Redesigning a minibinder against a Micrococcales protein tyrosine phosphatase

The binder covers a patch of helices and loops on a protein tyrosine phosphatase from Micrococcales, where nonpolar side chains lie among acidic and basic ones. It is an 80-residue minibinder with two helices joined by a loop.

Target sequence: MPAPFRIMTVCTGNICRSPMAEAVLRARFDAAGLGDRVVVDSGGTSSEELGNPVDPRAARVLQDAGYAVPDGTAHQVTPQDIGEHDLLLPMTVRHANHLRRQARTADDAAKVRMYRSFDPESCVAPERDLDIDDPWYGDDAGFVATLRQIEAAADAIVEHVRGRLPR

Starting binder: NEIIEELERMMEELARQIRAVKDKLAKIKKKLARARRRRGGGGESEEERELDAEYNRYFKIAVKLVARYVDVKEAYDALV

Backbone model:
Amino acid sequence: MPAPFRIMTVCTGNICRSPMAEAVLRARFDAAGLGDRVVVDSGGTSSEELGNPVDPRAARVLQDAGYAVPDGTAHQVTPQDIGEHDLLLPMTVRHANHLRRQARTADDAAKVRMYRSFDPESCVAPERDLDIDDPWYGDDAGFVATLRQIEAAADAIVEHVRGRLPR
Amino acid sequence: NEIIEELERMMEELARQIRAVKDKLAKIKKKLARARRRRGGGGESEEERELDAEYNRYFKIAVKLVARYVDVKEAYDALV
């Protein structure tokens, strides 16, 4: 069996945005019949939440929308992670720049694409306009808005990856 | 060089097509909002169902254009 295509979503603490994106993308790849060909995980640029589960507010919003909540714990991204993945999807330009500085090679750095560059409403905008804002300091409406931004790009991510899979 | 110029032309054309589909999607959203206000209450009307179906068709076109735009931009970024 060919090795799966590997995707990592990336935010700061790996308890809010990137686990939410992980959950949505897994559901979309499963619905597309690609669940055994694509692996999605997530990571953070910081160690501040290492070992902690998905934020309860993120988990609630995911559950209310019908997604399975990821059961892993916060993980800090390493250069080895970048090398082992095929696509990295940072939530903000600061996350993207962090990953590009961490990458050991130009080929690894080229795997980094802004998550919202796949949203038809924003894909041609410069990277500085593509941030998914941190919902941590907001209310439940902020977490719902984050989920909507994540969902808006998901189908184009699936379509992009489908074109990269072997027949 | 010829390869970089060709990729730039492809990105410009794809961006134009994406803008056109974005504008179409926005117009459909406005029609949906007006149709919902006219309905006032009750279940979804036939007009709303038709507008939703039209939105989904154009959204699928947008998804394919975006995936292709990202592919071309990746190739461009690798050369510059």

All structures and binding effects described here are computed, and none has been measured. Each mutant makes one substitution in the running best, initially the starting binder, and is compared with it.

1. What does A67L do in the binder's second helix? Prediction: It is computed to be strongly unfavorable. Ala67 rests against the target's Glu159 and His160, and with leucine the model finds no convincing way to dock the binder. The helix probably lies too close to the target here to admit the larger side chain.

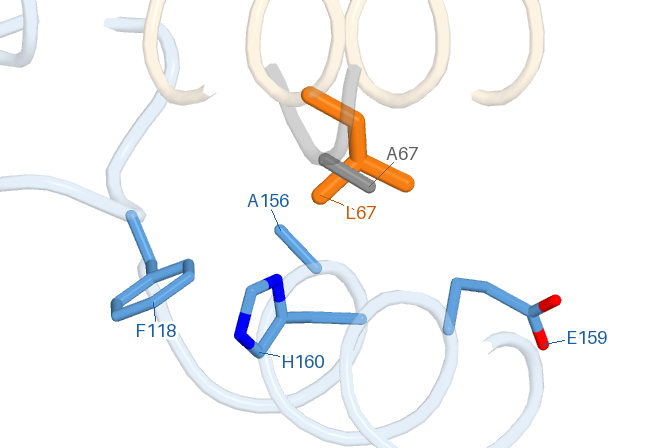
A67L near target Phe118, Ala156, Glu159 and His160, with the old side chain gray, the new one orange and target residues blue. These views use one predicted model apiece and draw its polar contacts as dashes; only those that persist from model to model count as bonds in the text.

2. How does D71T fare, one turn farther along? Prediction: The substitution is predicted to stabilize the complex. Asp71 has a hydrogen bond to the target's His160 and a salt bridge to Arg164. Threonine keeps the hydrogen bond and gives up the bridge, while the binder's Glu74 gains its own hydrogen bond to His160. Burying a carboxylate at this spot may cost more than the bridge repays. This mutant becomes the running best.

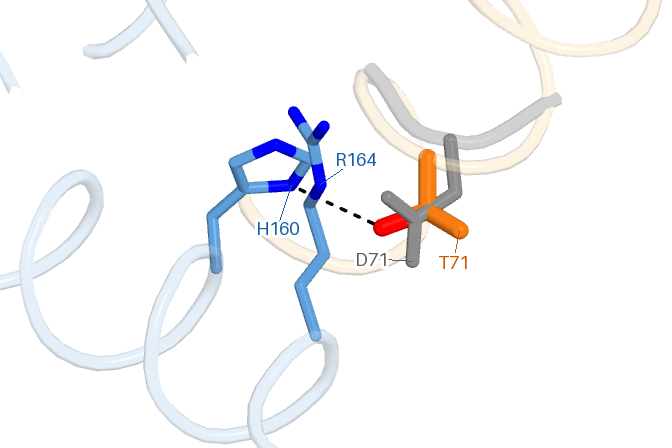
D71T with target His160 and Arg164.

3. What about T71K at the same position? Prediction: The effect is computed to be about neutral. Lysine loses the hydrogen bond to the target's His160 and finds no lasting partner. That bond thus seems dispensable, and the earlier gain may owe more to removing aspartate than to adding threonine. Thr71 stays.

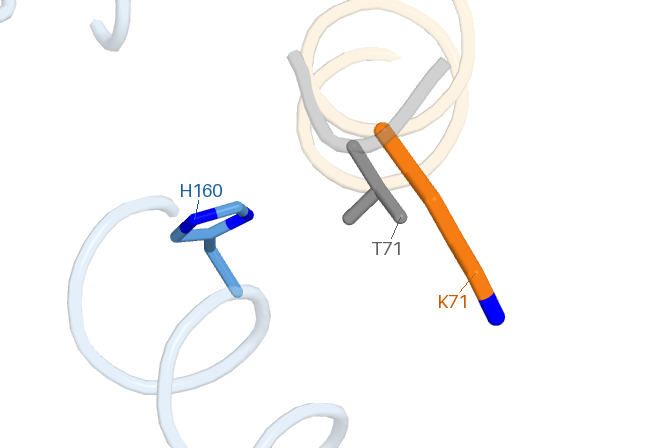
T71K with target His160.

4. How does the second helix respond to V63L? Prediction: This change is predicted to destabilize the complex. Like valine, leucine lies against the target's Asp155, Ala156 and Glu159, but the binder's Thr71 and Glu74 both lose their hydrogen bonds to His160. The longer side chain may nudge the helix out of position, with consequences a few turns away. Val63 stays.

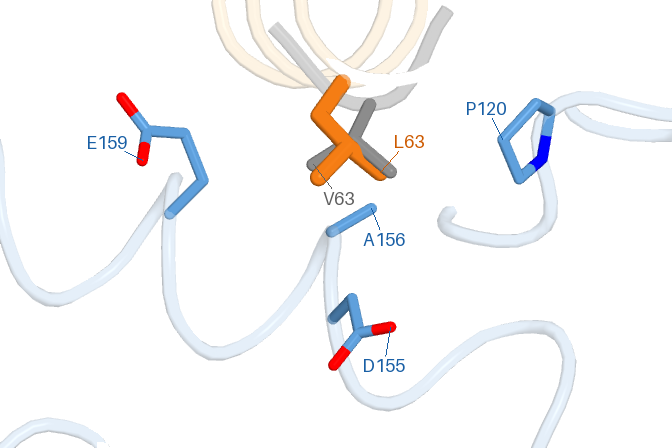
V63L with target Pro120, Asp155, Ala156 and Glu159.

5. What happens with V70L, also in the second helix? Prediction: The outcome is computed to be highly unfavorable. Val70 nestles against the target's Phe118 and His160, whereas the leucine mutant has no reliable bound arrangement. Leucine branches one carbon farther from the backbone than valine, which may put its bulk where these rings leave no room. Val70 is kept.

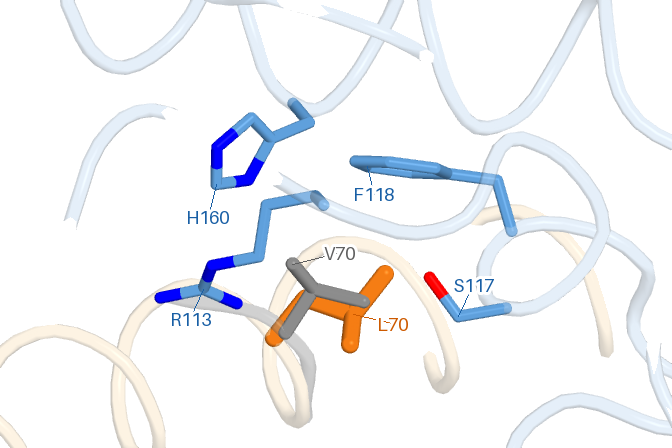
V70L with target Arg113, Ser117, Phe118 and His160.

6. What does Y69V do next door? Prediction: It is predicted to destabilize the complex severely. The tyrosine reaches Val124 in a target loop, while valine makes no persistent contact. A large ring can cover a nonpolar side chain from some distance, and valine is probably too short to do so. Tyr69 remains.

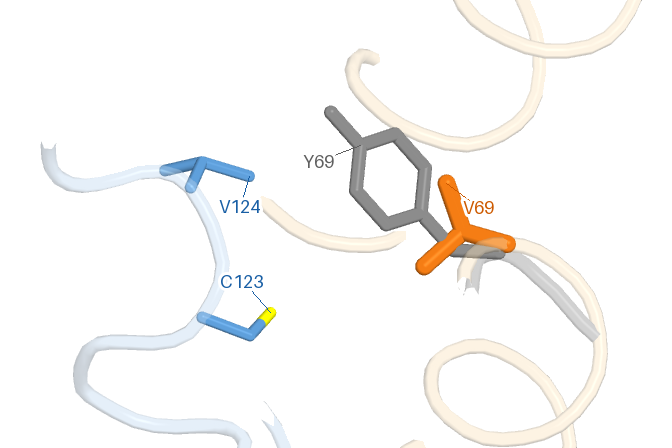
Y69V with target Cys123 and Val124.

7. Back at position 70, how does V70I compare? Prediction: Stability is predicted to be essentially unchanged. Isoleucine preserves valine's contacts with the target's Phe118 and His160. It is the same size as leucine but branches at the beta carbon, as valine does, so shape appears to matter more here than volume. The running best keeps valine.

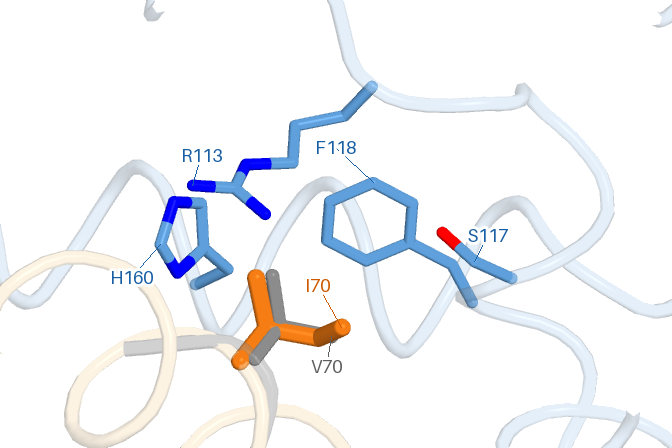
V70I with target Arg113, Ser117, Phe118 and His160.

8. What comes of L65P, within the second helix? Prediction: This substitution is computed to be favorable. Neither leucine nor proline is in steady contact with the target, yet new interactions appear around the target's Glu121: the binder's Leu25 leans on it, Lys29 forms a salt bridge and Tyr55 a hydrogen bond. Proline lacks a backbone amide hydrogen and often bends a helix, so it may shift the binder toward this loop, though the contacts do not establish that. Pro65 joins Thr71 in the running best.

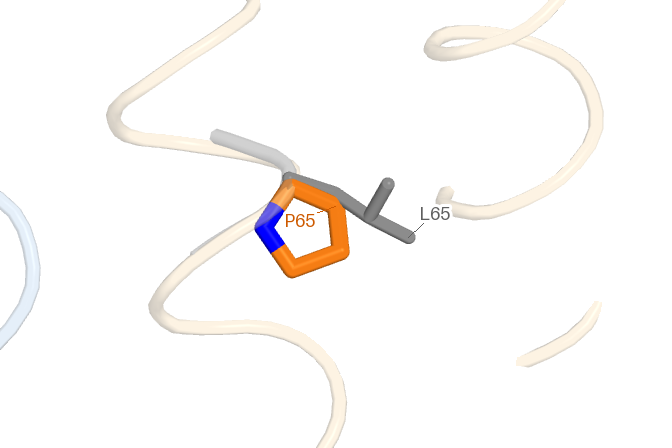
L65P, with no target residue near enough to draw.

9. How does L25K fare in the first helix? Prediction: The mutant is predicted to destabilize the complex. Lysine trades leucine's packing against the target's Glu121 for a salt bridge, and the binder's Ile18 gains contact with Pro120. However, the binder's Lys29 and Tyr55 let go of Glu121, and its Glu74 loses the bridge to Arg164. The new charge seems to compete for a glutamate that already has good partners. Leu25 stays.

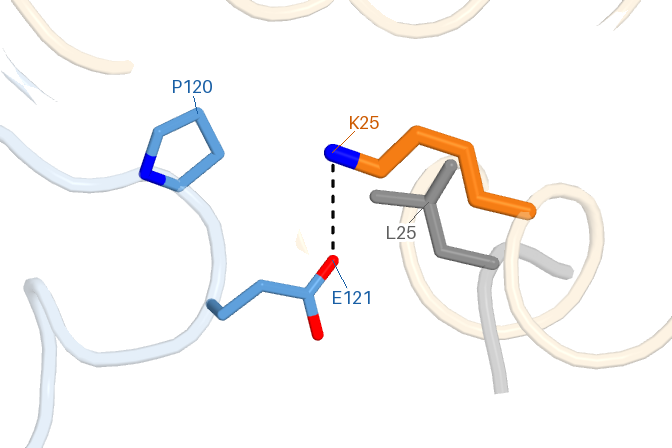
L25K with target Pro120 and Glu121.

10. What does R37K do, late in the first helix? Prediction: It is computed to be roughly neutral. Neither side chain engages the target, and the positive charge is conserved, so little difference is expected. Arg37 is retained.

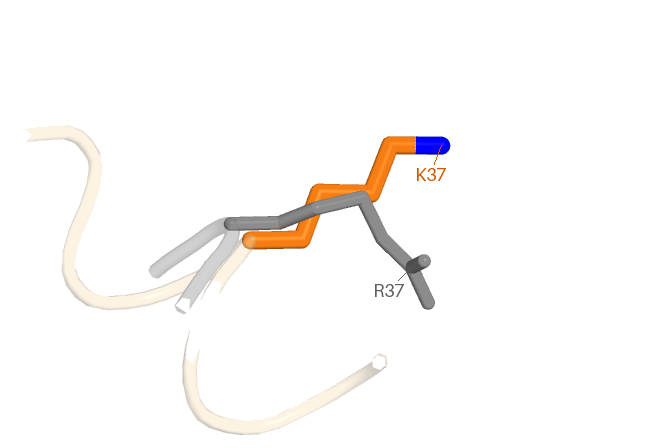
R37K, with no target residue close enough to show.

11. And E44M, in the binder's connecting loop? Prediction: No appreciable change in stability is predicted. Glutamate and methionine both lack a steady partner on the target, which probably explains why losing the charge matters so little. Glu44 stays.

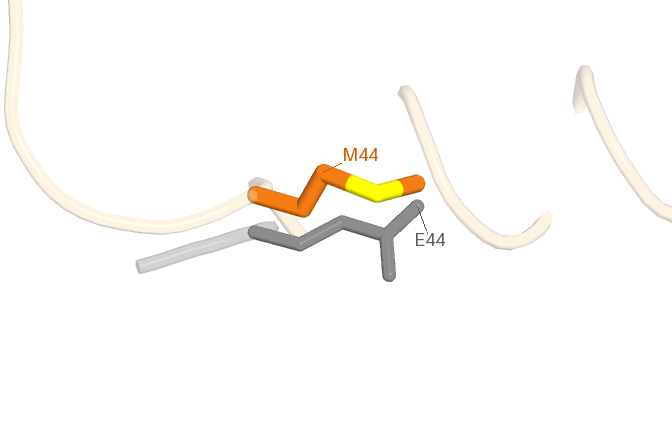
E44M, with no target residue within drawing range.

12. What follows from D77V, near the binder's C-terminus? Prediction: The change is computed to be unfavorable. Asp77 forms a salt bridge with the target's Arg113, and valine offers no contact in its place. The binder's Glu74 also loses its hydrogen bond to His160. Lys73 on the binder no longer sits near the like-charged Arg113, but any relief seems too small to compensate. The aspartate may help tether this end of the helix, and it is kept.

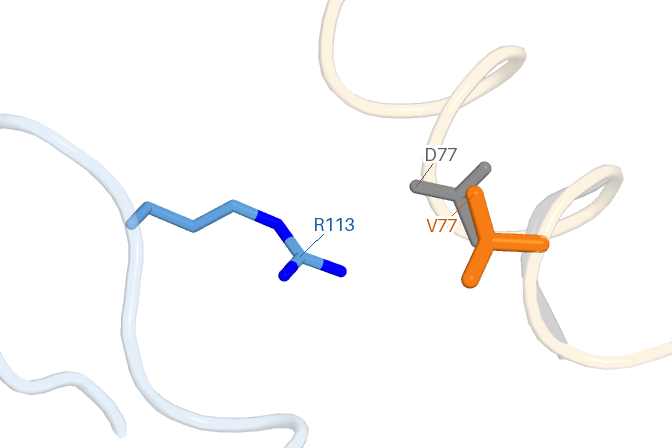
D77V with target Arg113.

13. How does E74M fare, one turn earlier? Prediction: It is predicted to stabilize the complex. Glu74 lies along the target's Arg113, forms salt bridges with it and Arg164, and hydrogen-bonds to His160. Methionine keeps only the packing against Arg113, so the list of contacts alone does not explain the gain. Plausibly, a flexible nonpolar chain fits the hydrocarbon part of the arginine without the cost of stripping water from a charge. Met74 enters the running best.

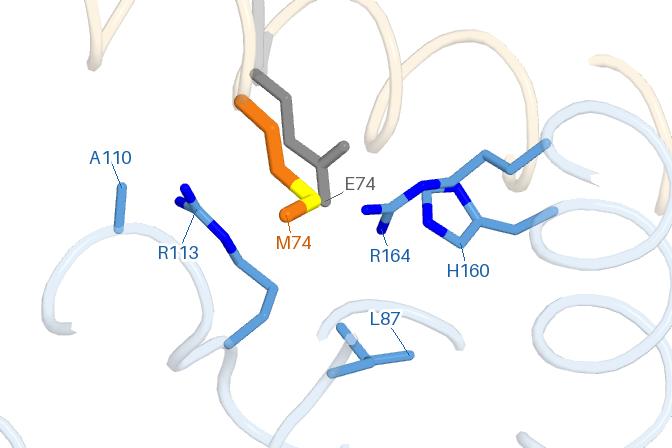
E74M with target Leu87, Ala110, Arg113, His160 and Arg164.

14. What does N56Q do, earlier in the second helix? Prediction: The result is computed to be close to neutral. Neither amide holds on to the target. The binder's Ile18 loses touch with the target's Val124, apparently at little cost. Asn56 stays.

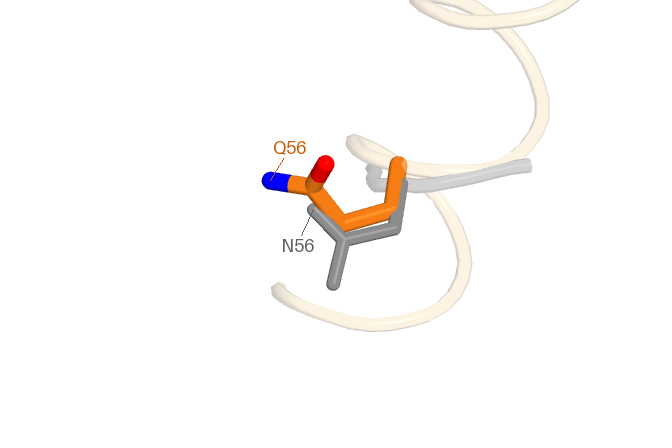
N56Q, with no target residue near enough to draw.

15. How about V21L in the first helix? Prediction: The complex is predicted to be about as stable as before. Neither valine nor leucine makes a lasting target contact. The neighboring Lys22 loses its hydrogen bond to the backbone of the target's Glu121, which suggests that this bond is not decisive. Val21 is kept.

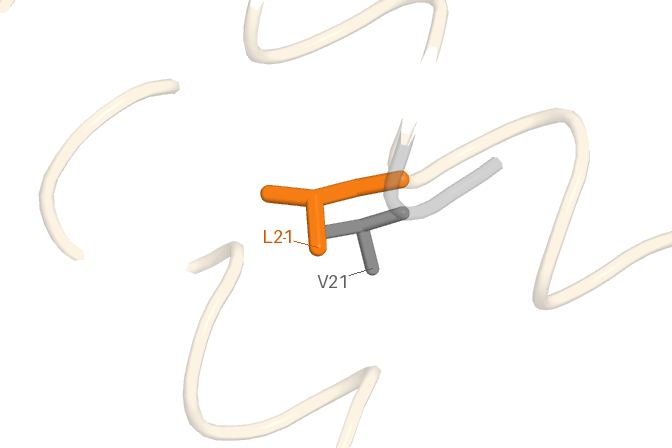
V21L, with no target residue close enough to show.

16. What happens with Q17K in the same helix? Prediction: It is computed to make little difference. Like glutamine, lysine has no regular contact with the target, so the added charge presumably goes unused. Gln17 remains.

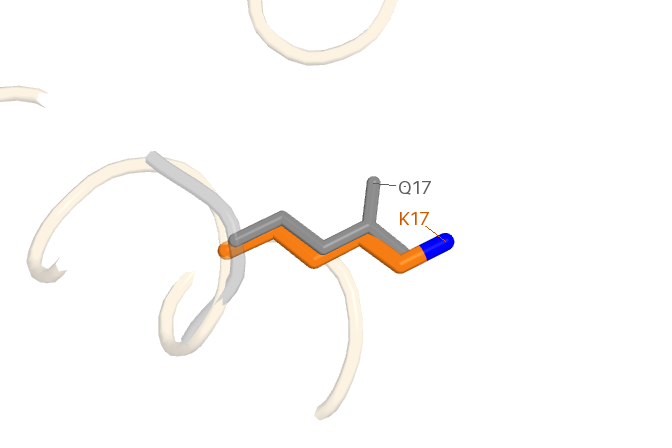
Q17K, with no target residue within drawing range.

The best design overall carries L65P, D71T and E74M. It is computed to be far more favorable than the starting binder, and its interface is modelled with confidence.

Final binder: NEIIEELERMMEELARQIRAVKDKLAKIKKKLARARRRRGGGGESEEERELDAEYNRYFKIAVKPVARYVTVKMAYDALV

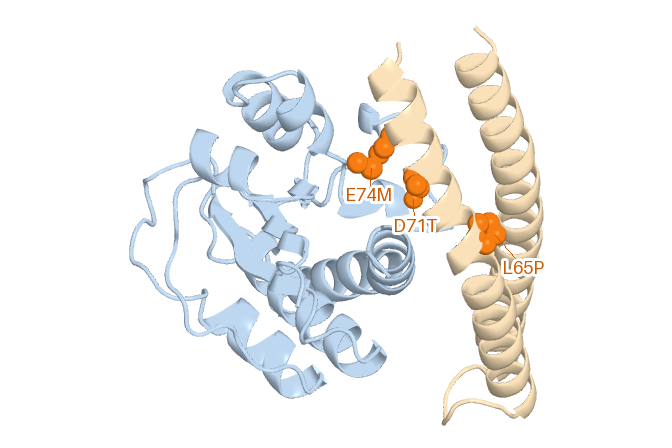
The whole final complex, with the target pale blue, the binder pale orange and side chains that differ from the start as orange spheres.

What does this target want from a binder? The predictions favor a closely fitted nonpolar face on the second helix. The binder's Val63, Ala67 and Val70 lie along the target's Ala156, Glu159, His160 and Phe118, and leucine is to be avoided at each. Position 67 is best kept small, 63 prefers valine, and 70 accepts valine or isoleucine. Position 69 favors tyrosine's reach toward the target's Cys123 and Val124 over a short side chain. The binder's Phe59, Ala62 and Val66 complete this face around the target's Pro120, although they go untested.

Around that core, the predictions reward charge selectively. Binder position 71 does better without aspartate and 74 with methionine in place of glutamate, while 77 favors an acid paired with the target's Arg113. At the target's Glu121, the preferred arrangement uses the binder's Lys29 and Tyr55, accompanies proline at 65, and is disrupted by lysine at 25. The substitutions tried at 17, 21, 37, 44 and 56 offer no predicted gain. Overall, the predictions favor snug shapes over added bulk, and a salt bridge only where it suits its surroundings.